# A helical minibinder against a DUF6431 protein

The starting design was a 64-residue minibinder whose three helices and long connecting loop lay against a DUF6431 domain-containing protein from Actinomycetes. All structures and binding outcomes here were computed, and none was measured at the bench.

Target: MIEVADAAAARHALARRRLHCPDCDAAVKSWGQARARTVRDLGGELVTVRPDRARCTGCLRTHVVLDARLLPLRAYTVRFVGQALVGAVRGHGHRQIAAELGAPATTVRGWLRRARRNAEQLRCLGAQAVVALDPDALPTTDRGDPLAHAVEALVAAAVAAYRRFGHGPREVWARITLLTHGRLLAPRPAG

Starting binder: MKKKTLEELKEDYDKAVDEYEKVSKDPEKLAKYEKKFPNGKFPIAKNKEESRRLFREFIKKLLN

Modelled complex:
């Protein structure tokens, strides 16, 4: 999976071999398109995409080139998921969040469980990014909630990254997708 | 100590986007902007191509 800020610009870059394999960092080349996907966004909106596929010129693996508004294998946009995470940070339960956002309660429960499982890794990634980009912005307040720490660190990192690199997505959650390589809800490696 | 609300977190990012977009089109304004954000470990990107390259290098370093 290759997450990109702008799918149209990425298609152009792909044709010029300016995208890189996430596994081996070699250039990738055009390899057709994946199946069309319809993804639910906030406010009942539907987003339909047909992602490009790319093949690594080094390791020969294929990847889907995915807009950073989307997470791998998810039927909801990243900002939809992000809104649910913020609801949880505010102390709302998964049923209340599901009712507020218009998603199934079991789906929201799954997002929260996965995000909480990843919370310390996400916090560490965010903190490391802030230290590298703008150490004065490093969050230092104990919030008593690992998910709250993760969200705060990821947003601080997104702010620092936009100030440093610019030219990225306007939506904070899409920038967070780029920072996390689409792994916000990814399974943890077996220990 | 105070937790930020959803709106405050989004506002921090929206302000960063708006500020960068105002200055990124003018080299003189961008130079002043750079002085406001003192030394991190990476240079401020000058254009879209450099932004993509620097961000990729940055992410690679975070994984090491």
């Amino acid at each position: 999976m290759i997450e990109v800020a702008d799918a149209a610009a990425a298609r152009h870059a792909l044709a010029r071999r300016r995208l890189h394999c996430p596994d081996c960092d070699a250039a990738v080349k055009s390899w057709g398109q994946a199946r069309a996907r319809t993804v639910r966004d906030l406010g009942g909106e539907l987003v339909t995409v047909r992602p490009d596929r790319a093949r690594c010129t080094g390791c020969l693996r294929t990847h889907v080139v995915l807009d950073a508004r989307l997470l791998p294998l998810r039927a909801y946009t990243v900002r939809f998921v992000g809104q649910a995470l913020v609801g949880a940070v505010r102390g709302h339960g998964h049923r209340q969040i599901a009712a507020e956002l218009g998603a199934p309660a079991t789906t929201v429960r799954g997002w929260l469980r996965r995000a909480r499982r990843n919370a310390e890794q996400l916090r560490c990634l965010g903190a490391q990014a802030v230290v590298a980009l703008d150490p004065d912005a490093l969050p230092t307040t104990d919030r008593g909630d690992p998910l709250a720490h993760a969200v705060e660190a990821l947003v601080a990192a997104a702010v620092a990254a936009y100030r440093r690199f610019g030219h990225g997505p306007r939506e904070v959650w899409a920038r967070i997708t780029l920072l996390t390589h689409g792994r916000l809800l990814a399974p943890r490696p077996a220990g | 100590m105070k937790k930020k609300t959803l709106e405050e977190l989004k506002e921090d990012y929206d302000k960063a986007v708006d500020e960068y977009e105002k200055v990124s089109k003018d080299p003189e304004k961008l130079a002043k902007y750079e002085k406001k954000f003192p030394n991190g470990k990476f240079p401020i990107a000058k254009n879209k191509e450099e932004s993509r390259r620097l961000f990729r290098e940055f992410i690679k370093k975070l994984l090491n």

Helix 1 set Tyr13 and Tyr20 against the surface around target Tyr162. Helix 2 touched target Arg163, and the following loop made backbone hydrogen bonds to target Ala132 and Arg164. Helix 3 gathered Leu54, Phe55 and Phe58 around target Phe165.

## The long loop and helix 3

The first trial was p.Phe37Tyr + p.Phe42Leu, both in the binder's loop. Phe37 had rested on target Arg163, and Phe42 on target Arg164 and Phe165. With these edits, predicted binding went up sharply, and both were kept. Tyr37 added a backbone hydrogen bond to target Arg164, Leu42 retained the old contacts, and binder Glu21 gained a hydrogen bond to target Tyr162. The loop may have seated better, though neither edit could be credited alone.

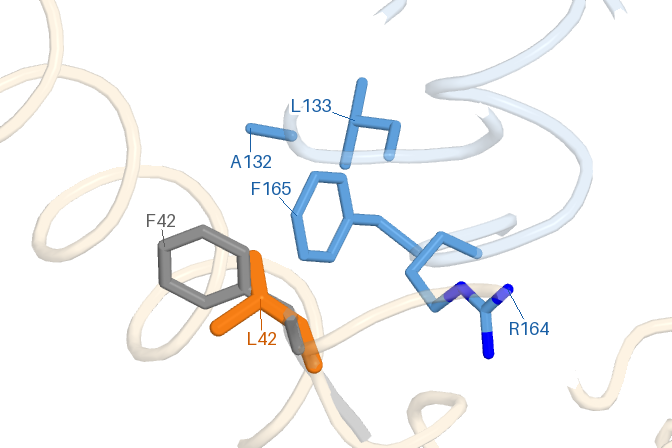
The p.Phe42Leu edit, with the old side chain gray, the new one orange, and target residues including Arg164 and Phe165 blue. Here and below, any dashes link polar atoms that lie close in one sampled model; some don't hold up in repeat predictions, and the text doesn't count them.

Next came p.Ala31Lys + p.Ile59Leu. Ala31 in helix 2 had no lasting target contact, while Ile59 in helix 3 lay against target Leu179 and His181. Compared with the best design so far, the pair was predicted to reduce affinity greatly. Lys31 found no partner, Leu59 reached only Leu179, and binder Tyr37 lost its backbone hydrogen bond, suggesting a disturbance beyond the edited sites.

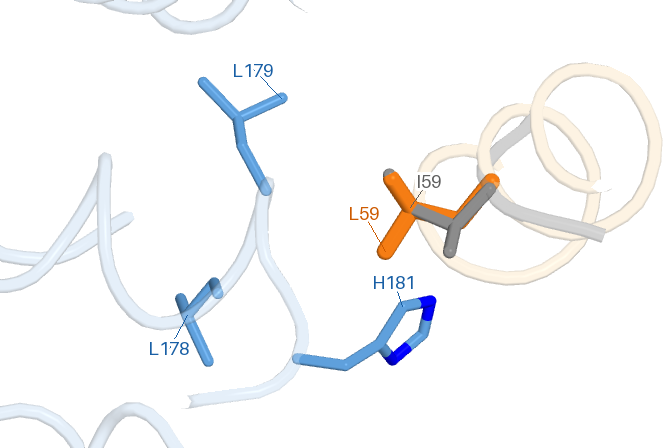
The p.Ile59Leu edit beside target Leu178, Leu179 and His181.

The third trial, p.Lys41Arg + p.Ile59Leu, paired the same helix 3 edit with one at loop residue Lys41, which had grazed target Ala132. In the prediction, this variant probably bound worse than the best design so far. Arg41 merely brushed target Arg164, and Leu59 again lost target His181, so thinner packing may have contributed.

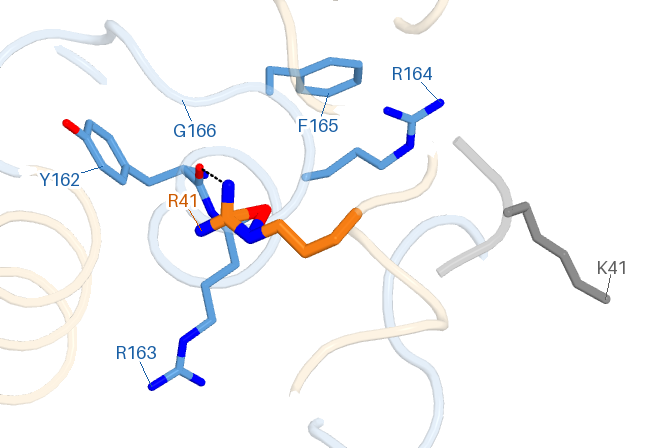
The p.Lys41Arg edit near target Arg164, with the old binder overlaid on the new pose.

## Helices 1 and 3 and the loop between

In p.Tyr20Leu + p.Arg56Ala, binder Tyr20 had covered target Tyr162, Phe165 and Gly166 and hydrogen-bonded to His167. Binder Arg56 had touched target His20 and formed a salt bridge with Asp25. The result was predicted to be a far looser binder. It could not be placed reliably, plausibly because an aromatic ring and polar links on both helices disappeared together.

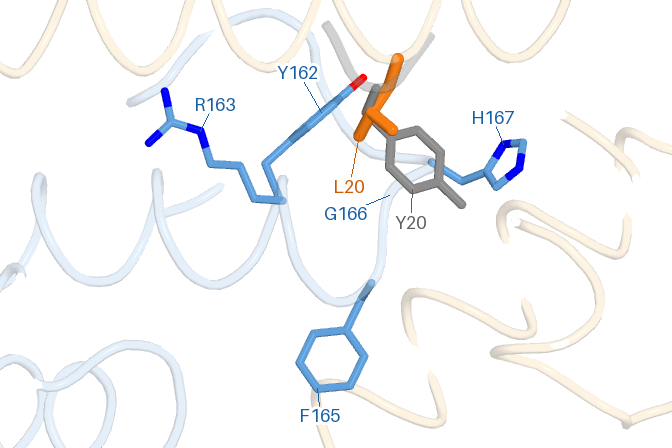
The p.Tyr20Leu edit near target Tyr162, Phe165 and His167.

The fifth trial was p.Leu42Phe + p.Ile59Leu. Binder Leu42 had contacted target Arg164 and Phe165, and binder Ile59 still lay on target Leu179 and His181. Computed binding went up, and both edits joined Tyr37 in the best design so far. The restored Phe42 sat on Phe165, Leu59 held both of isoleucine's partners, and binder Phe58 gained target Leu179. Since Leu59 had also appeared in two losses, its effect may have depended on its companion edit, or Phe42 may have supplied the gain.

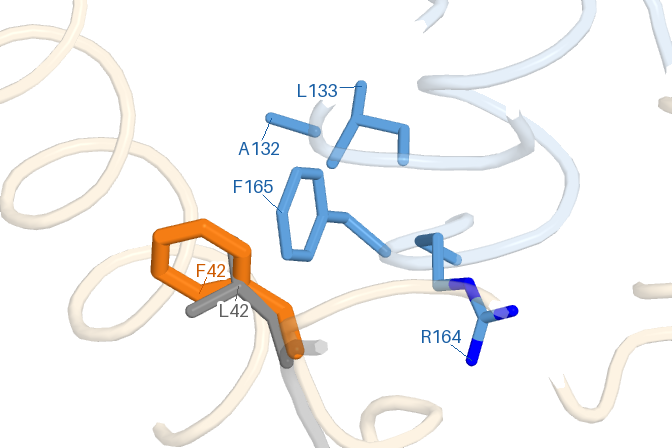
The p.Leu42Phe edit beside target Leu133, Arg164 and Phe165.

Then p.Tyr13Phe + p.Tyr20Phe removed two hydroxyls from helix 1. Tyr13 had nestled among target residues including Val159, Tyr162 and Val172 and hydrogen-bonded to the Pro169 backbone, while Tyr20 bonded to target His167. Affinity was predicted to fall steeply, and no dependable pose emerged. With both rings preserved, at least one hydroxyl seemed important.

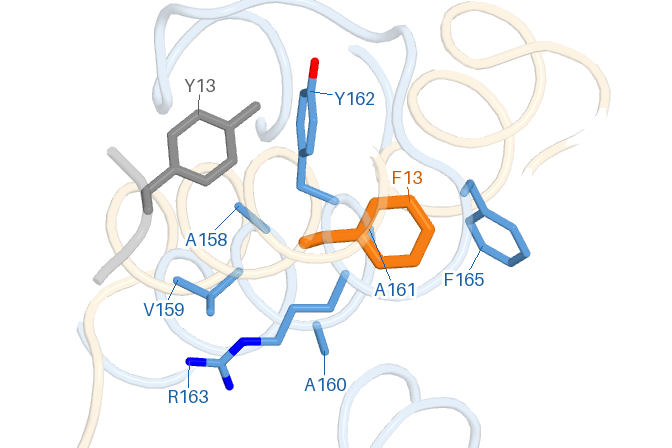
The p.Tyr13Phe edit overlaid on the earlier pose, near target Val159 and Tyr162.

## The N-terminus and distant contacts

The seventh trial was p.Lys3Phe + p.Ala45Gln. Binder Lys3 had sat near the like-charged target Arg143, while loop residue Ala45 touched target Phe165 and bonded backbone to backbone with Arg164. As modelled, the variant probably bound far worse, and its placement was uncertain. Glutamine may have crowded a spot suited to alanine, though its effect was not isolated.

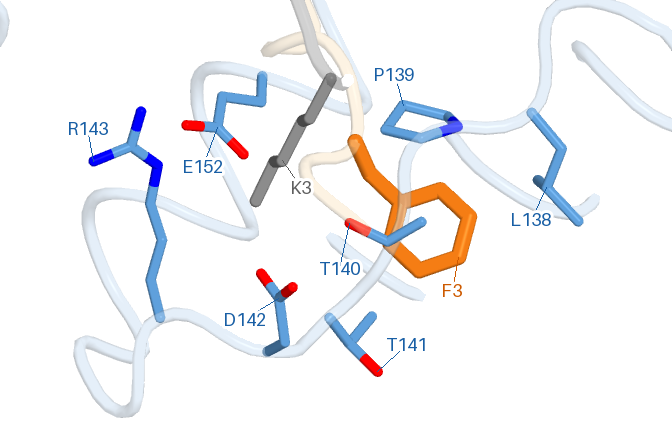
The p.Lys3Phe edit overlaid on the earlier pose, near target Asp142, Arg143 and Glu152.

In p.Lys3Glu + p.Leu62Tyr, the same lysine's charge was reversed, and a ring replaced binder Leu62, which had fitted against target Leu125, Gln128 and Ala129. The predicted result was a much looser binder. Glu3 made no stable contact, Tyr62 touched target Ala132 instead, and the binder shifted, suggesting that tyrosine was too bulky for leucine's site.

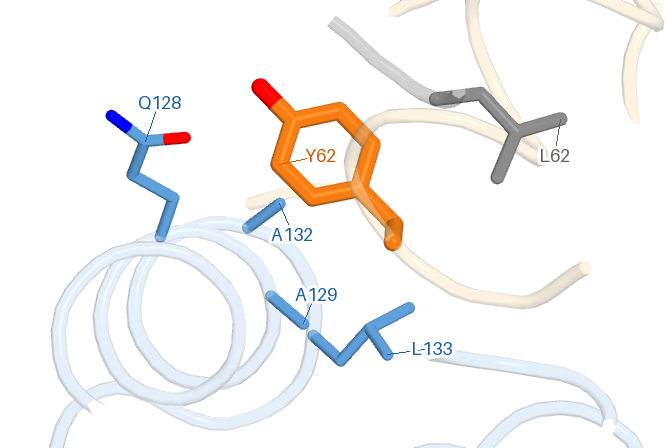
The p.Leu62Tyr edit near target Ala129 and Ala132, with the old binder overlaid on the new pose.

## Around target Arg163 to His167

The ninth trial was p.Tyr37Asp + p.Lys48Ser. In the loop, Tyr37 had lain along target Arg163 and bonded to Arg164, while Lys48 leaned on target His167. Predicted binding dropped sharply. Ser48 still touched His167, but Asp37 only skimmed Arg164. A negative charge near the arginines apparently could not replace the ring's packing.

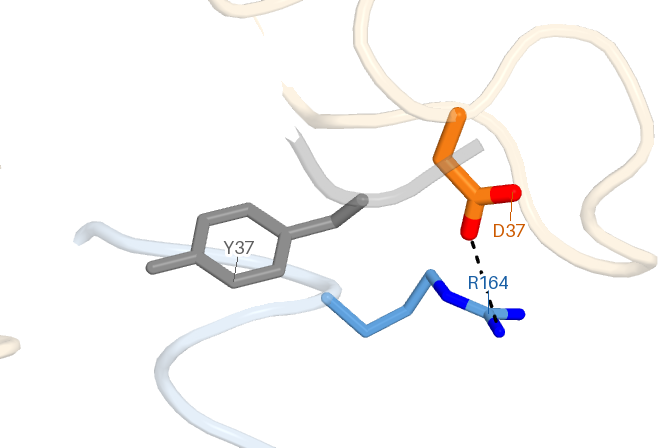
The p.Tyr37Asp edit near target Arg164, with the old binder overlaid on the new pose.

Next was p.Tyr33Ser + p.Lys41Arg. Tyr33 in helix 2 had rested on target Arg163 and hydrogen-bonded to its backbone, while binder Lys41 shared a backbone hydrogen bond with target Ala132. The pair was predicted to reduce affinity greatly. Ser33, presumably too short, lost steady contact, and Arg41 again only brushed target Arg164.

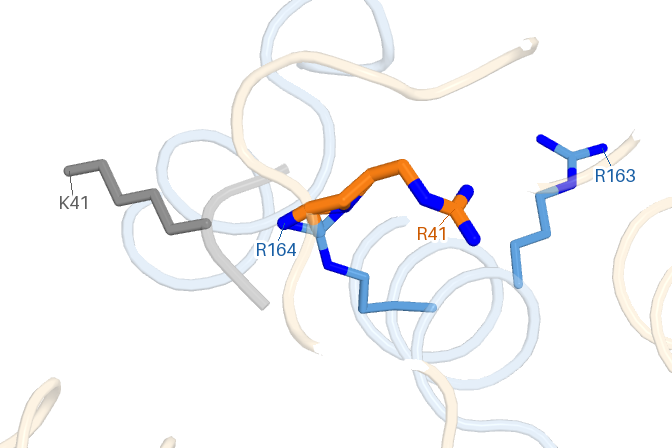
The p.Lys41Arg edit near target Arg163 and Arg164, with the old binder overlaid on the new pose.

The edits p.Lys48Tyr + p.Phe58Arg replaced the lysine on target His167 and a helix 3 ring lodged among target Ala129, Ala132, Leu133, Phe165 and Leu179. By prediction, this variant probably bound much worse. It had no reliable pose, and burying arginine's charge in that hydrophobic patch was a likely cause.

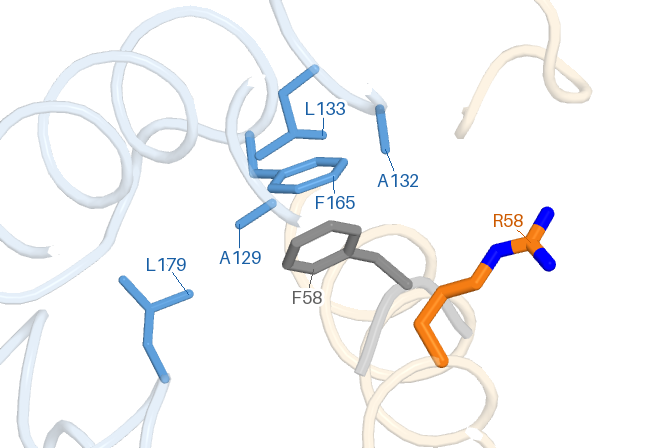
The p.Phe58Arg edit overlaid on the earlier pose, near target Leu133, Phe165 and Leu179.

In p.Glu21Leu + p.Leu54Val, binder Glu21 had hydrogen-bonded to target Tyr162 and the His167 backbone, while binder Leu54 pressed on target Phe165. The variant was computed to be a far looser binder, with no clear placement. Leucine's side chain could not make those bonds, and the shorter valine may have fallen short of Phe165.

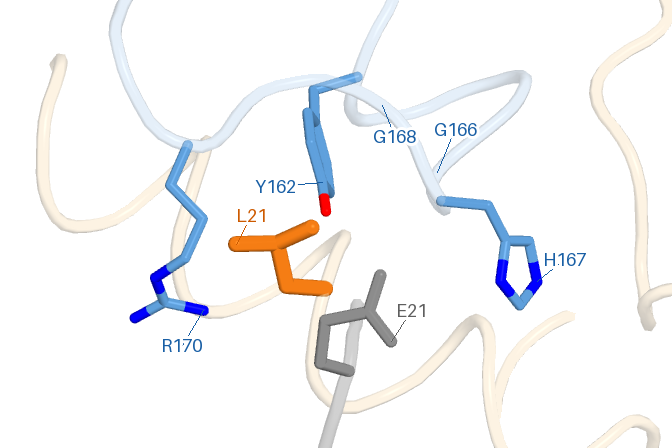
The p.Glu21Leu edit overlaid on the earlier pose, near target Tyr162 and His167.

## The faces of helices 1 and 3

The thirteenth trial was p.Lys10Leu + p.Asn64Ser. Lys10 in helix 1 had grazed target Gln83 and Val155, and the binder's terminal Asn64 had no consistent partner. Predicted binding went up, and both edits were carried forward. Leu10 settled against Val155 while Ser64 stayed free, making hydrophobic packing the likelier explanation, though the edits were not separated.

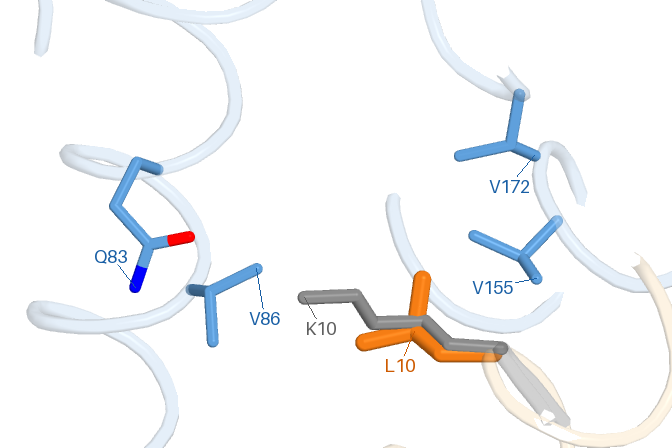
The p.Lys10Leu edit beside target Gln83, Val86, Val155 and Val172.

Then came p.Glu49Tyr + p.Phe58Ile in helix 3. Glu49 had formed a salt bridge with target Arg18, and Phe58 had contacted target Ala129, Leu133, Phe165 and Leu179. The pair was predicted to reduce affinity greatly. Tyr49 found no steady partner, Ile58 touched target Leu125 instead, and the binder moved. The lost salt bridge, the lost ring or both may have been responsible.

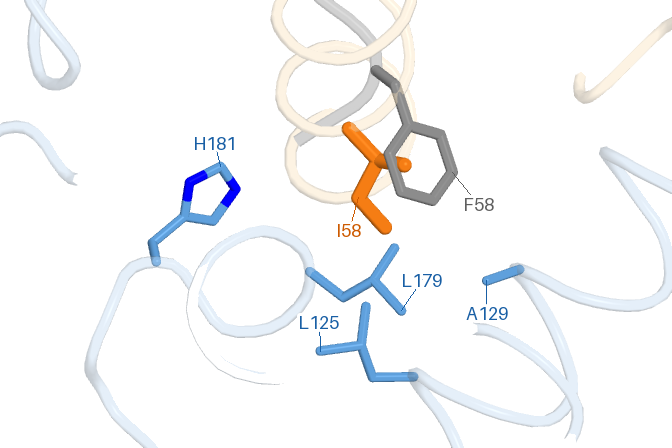
The p.Phe58Ile edit near target Leu125 and Leu179, with the old binder overlaid on the new pose.

In p.Asp12Ile + p.Ser51Thr, binder Asp12 had touched target Val159, while binder Ser51 hydrogen-bonded to the backbone of target Phe165 and Gly166. Relative to the best design so far, the modelled variant probably bound far worse. Ile12 kept Val159, whereas Thr51 touched target Phe165 and His167 without those hydrogen bonds. Its extra methyl may have turned the hydroxyl away.

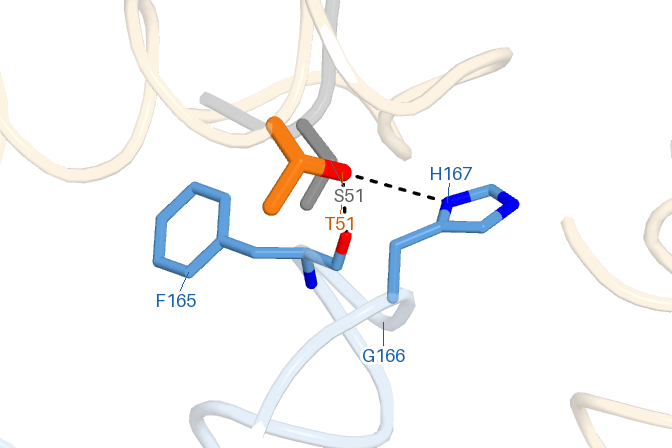
The p.Ser51Thr edit beside target Phe165, Gly166 and His167.

## The whole interface

The best design came from the thirteenth trial and carried p.Lys10Leu + p.Phe37Tyr + p.Ile59Leu + p.Asn64Ser. It was predicted to bind far better than the start, with a confidently modelled interface.

Final binder: MKKKTLEELLEDYDKAVDEYEKVSKDPEKLAKYEKKYPNGKFPIAKNKEESRRLFREFLKKLLS

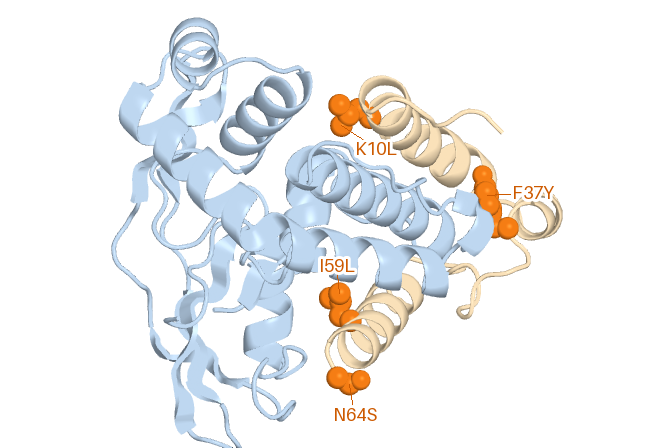
The final complex, with the target pale blue, the binder pale orange and side chains that differ from the start as orange spheres.

The predictions favored hydrophobic packing secured by short-range hydrogen bonds, although paired edits left individual contributions uncertain. On helix 1, that meant leucine at 10 against target Val155, tyrosines at 13 and 20, and probably glutamate at 21. Binder tyrosines at 33 and 37 covered target Arg163, with Lys41, Phe42 and a small Ala45 seating the loop. Helix 3 did best with serine at 51, phenylalanine at 58 and leucines at 54 and 62, flanked by salt bridges from Glu49 and Arg56; leucine at 59 was favored only alongside Phe42. The predictions argued against stripping the helix 1 hydroxyls, shrinking the rings at 33, 37 or 58, placing arginine at 41 or 58, and adding bulk at 45, 51 or 62.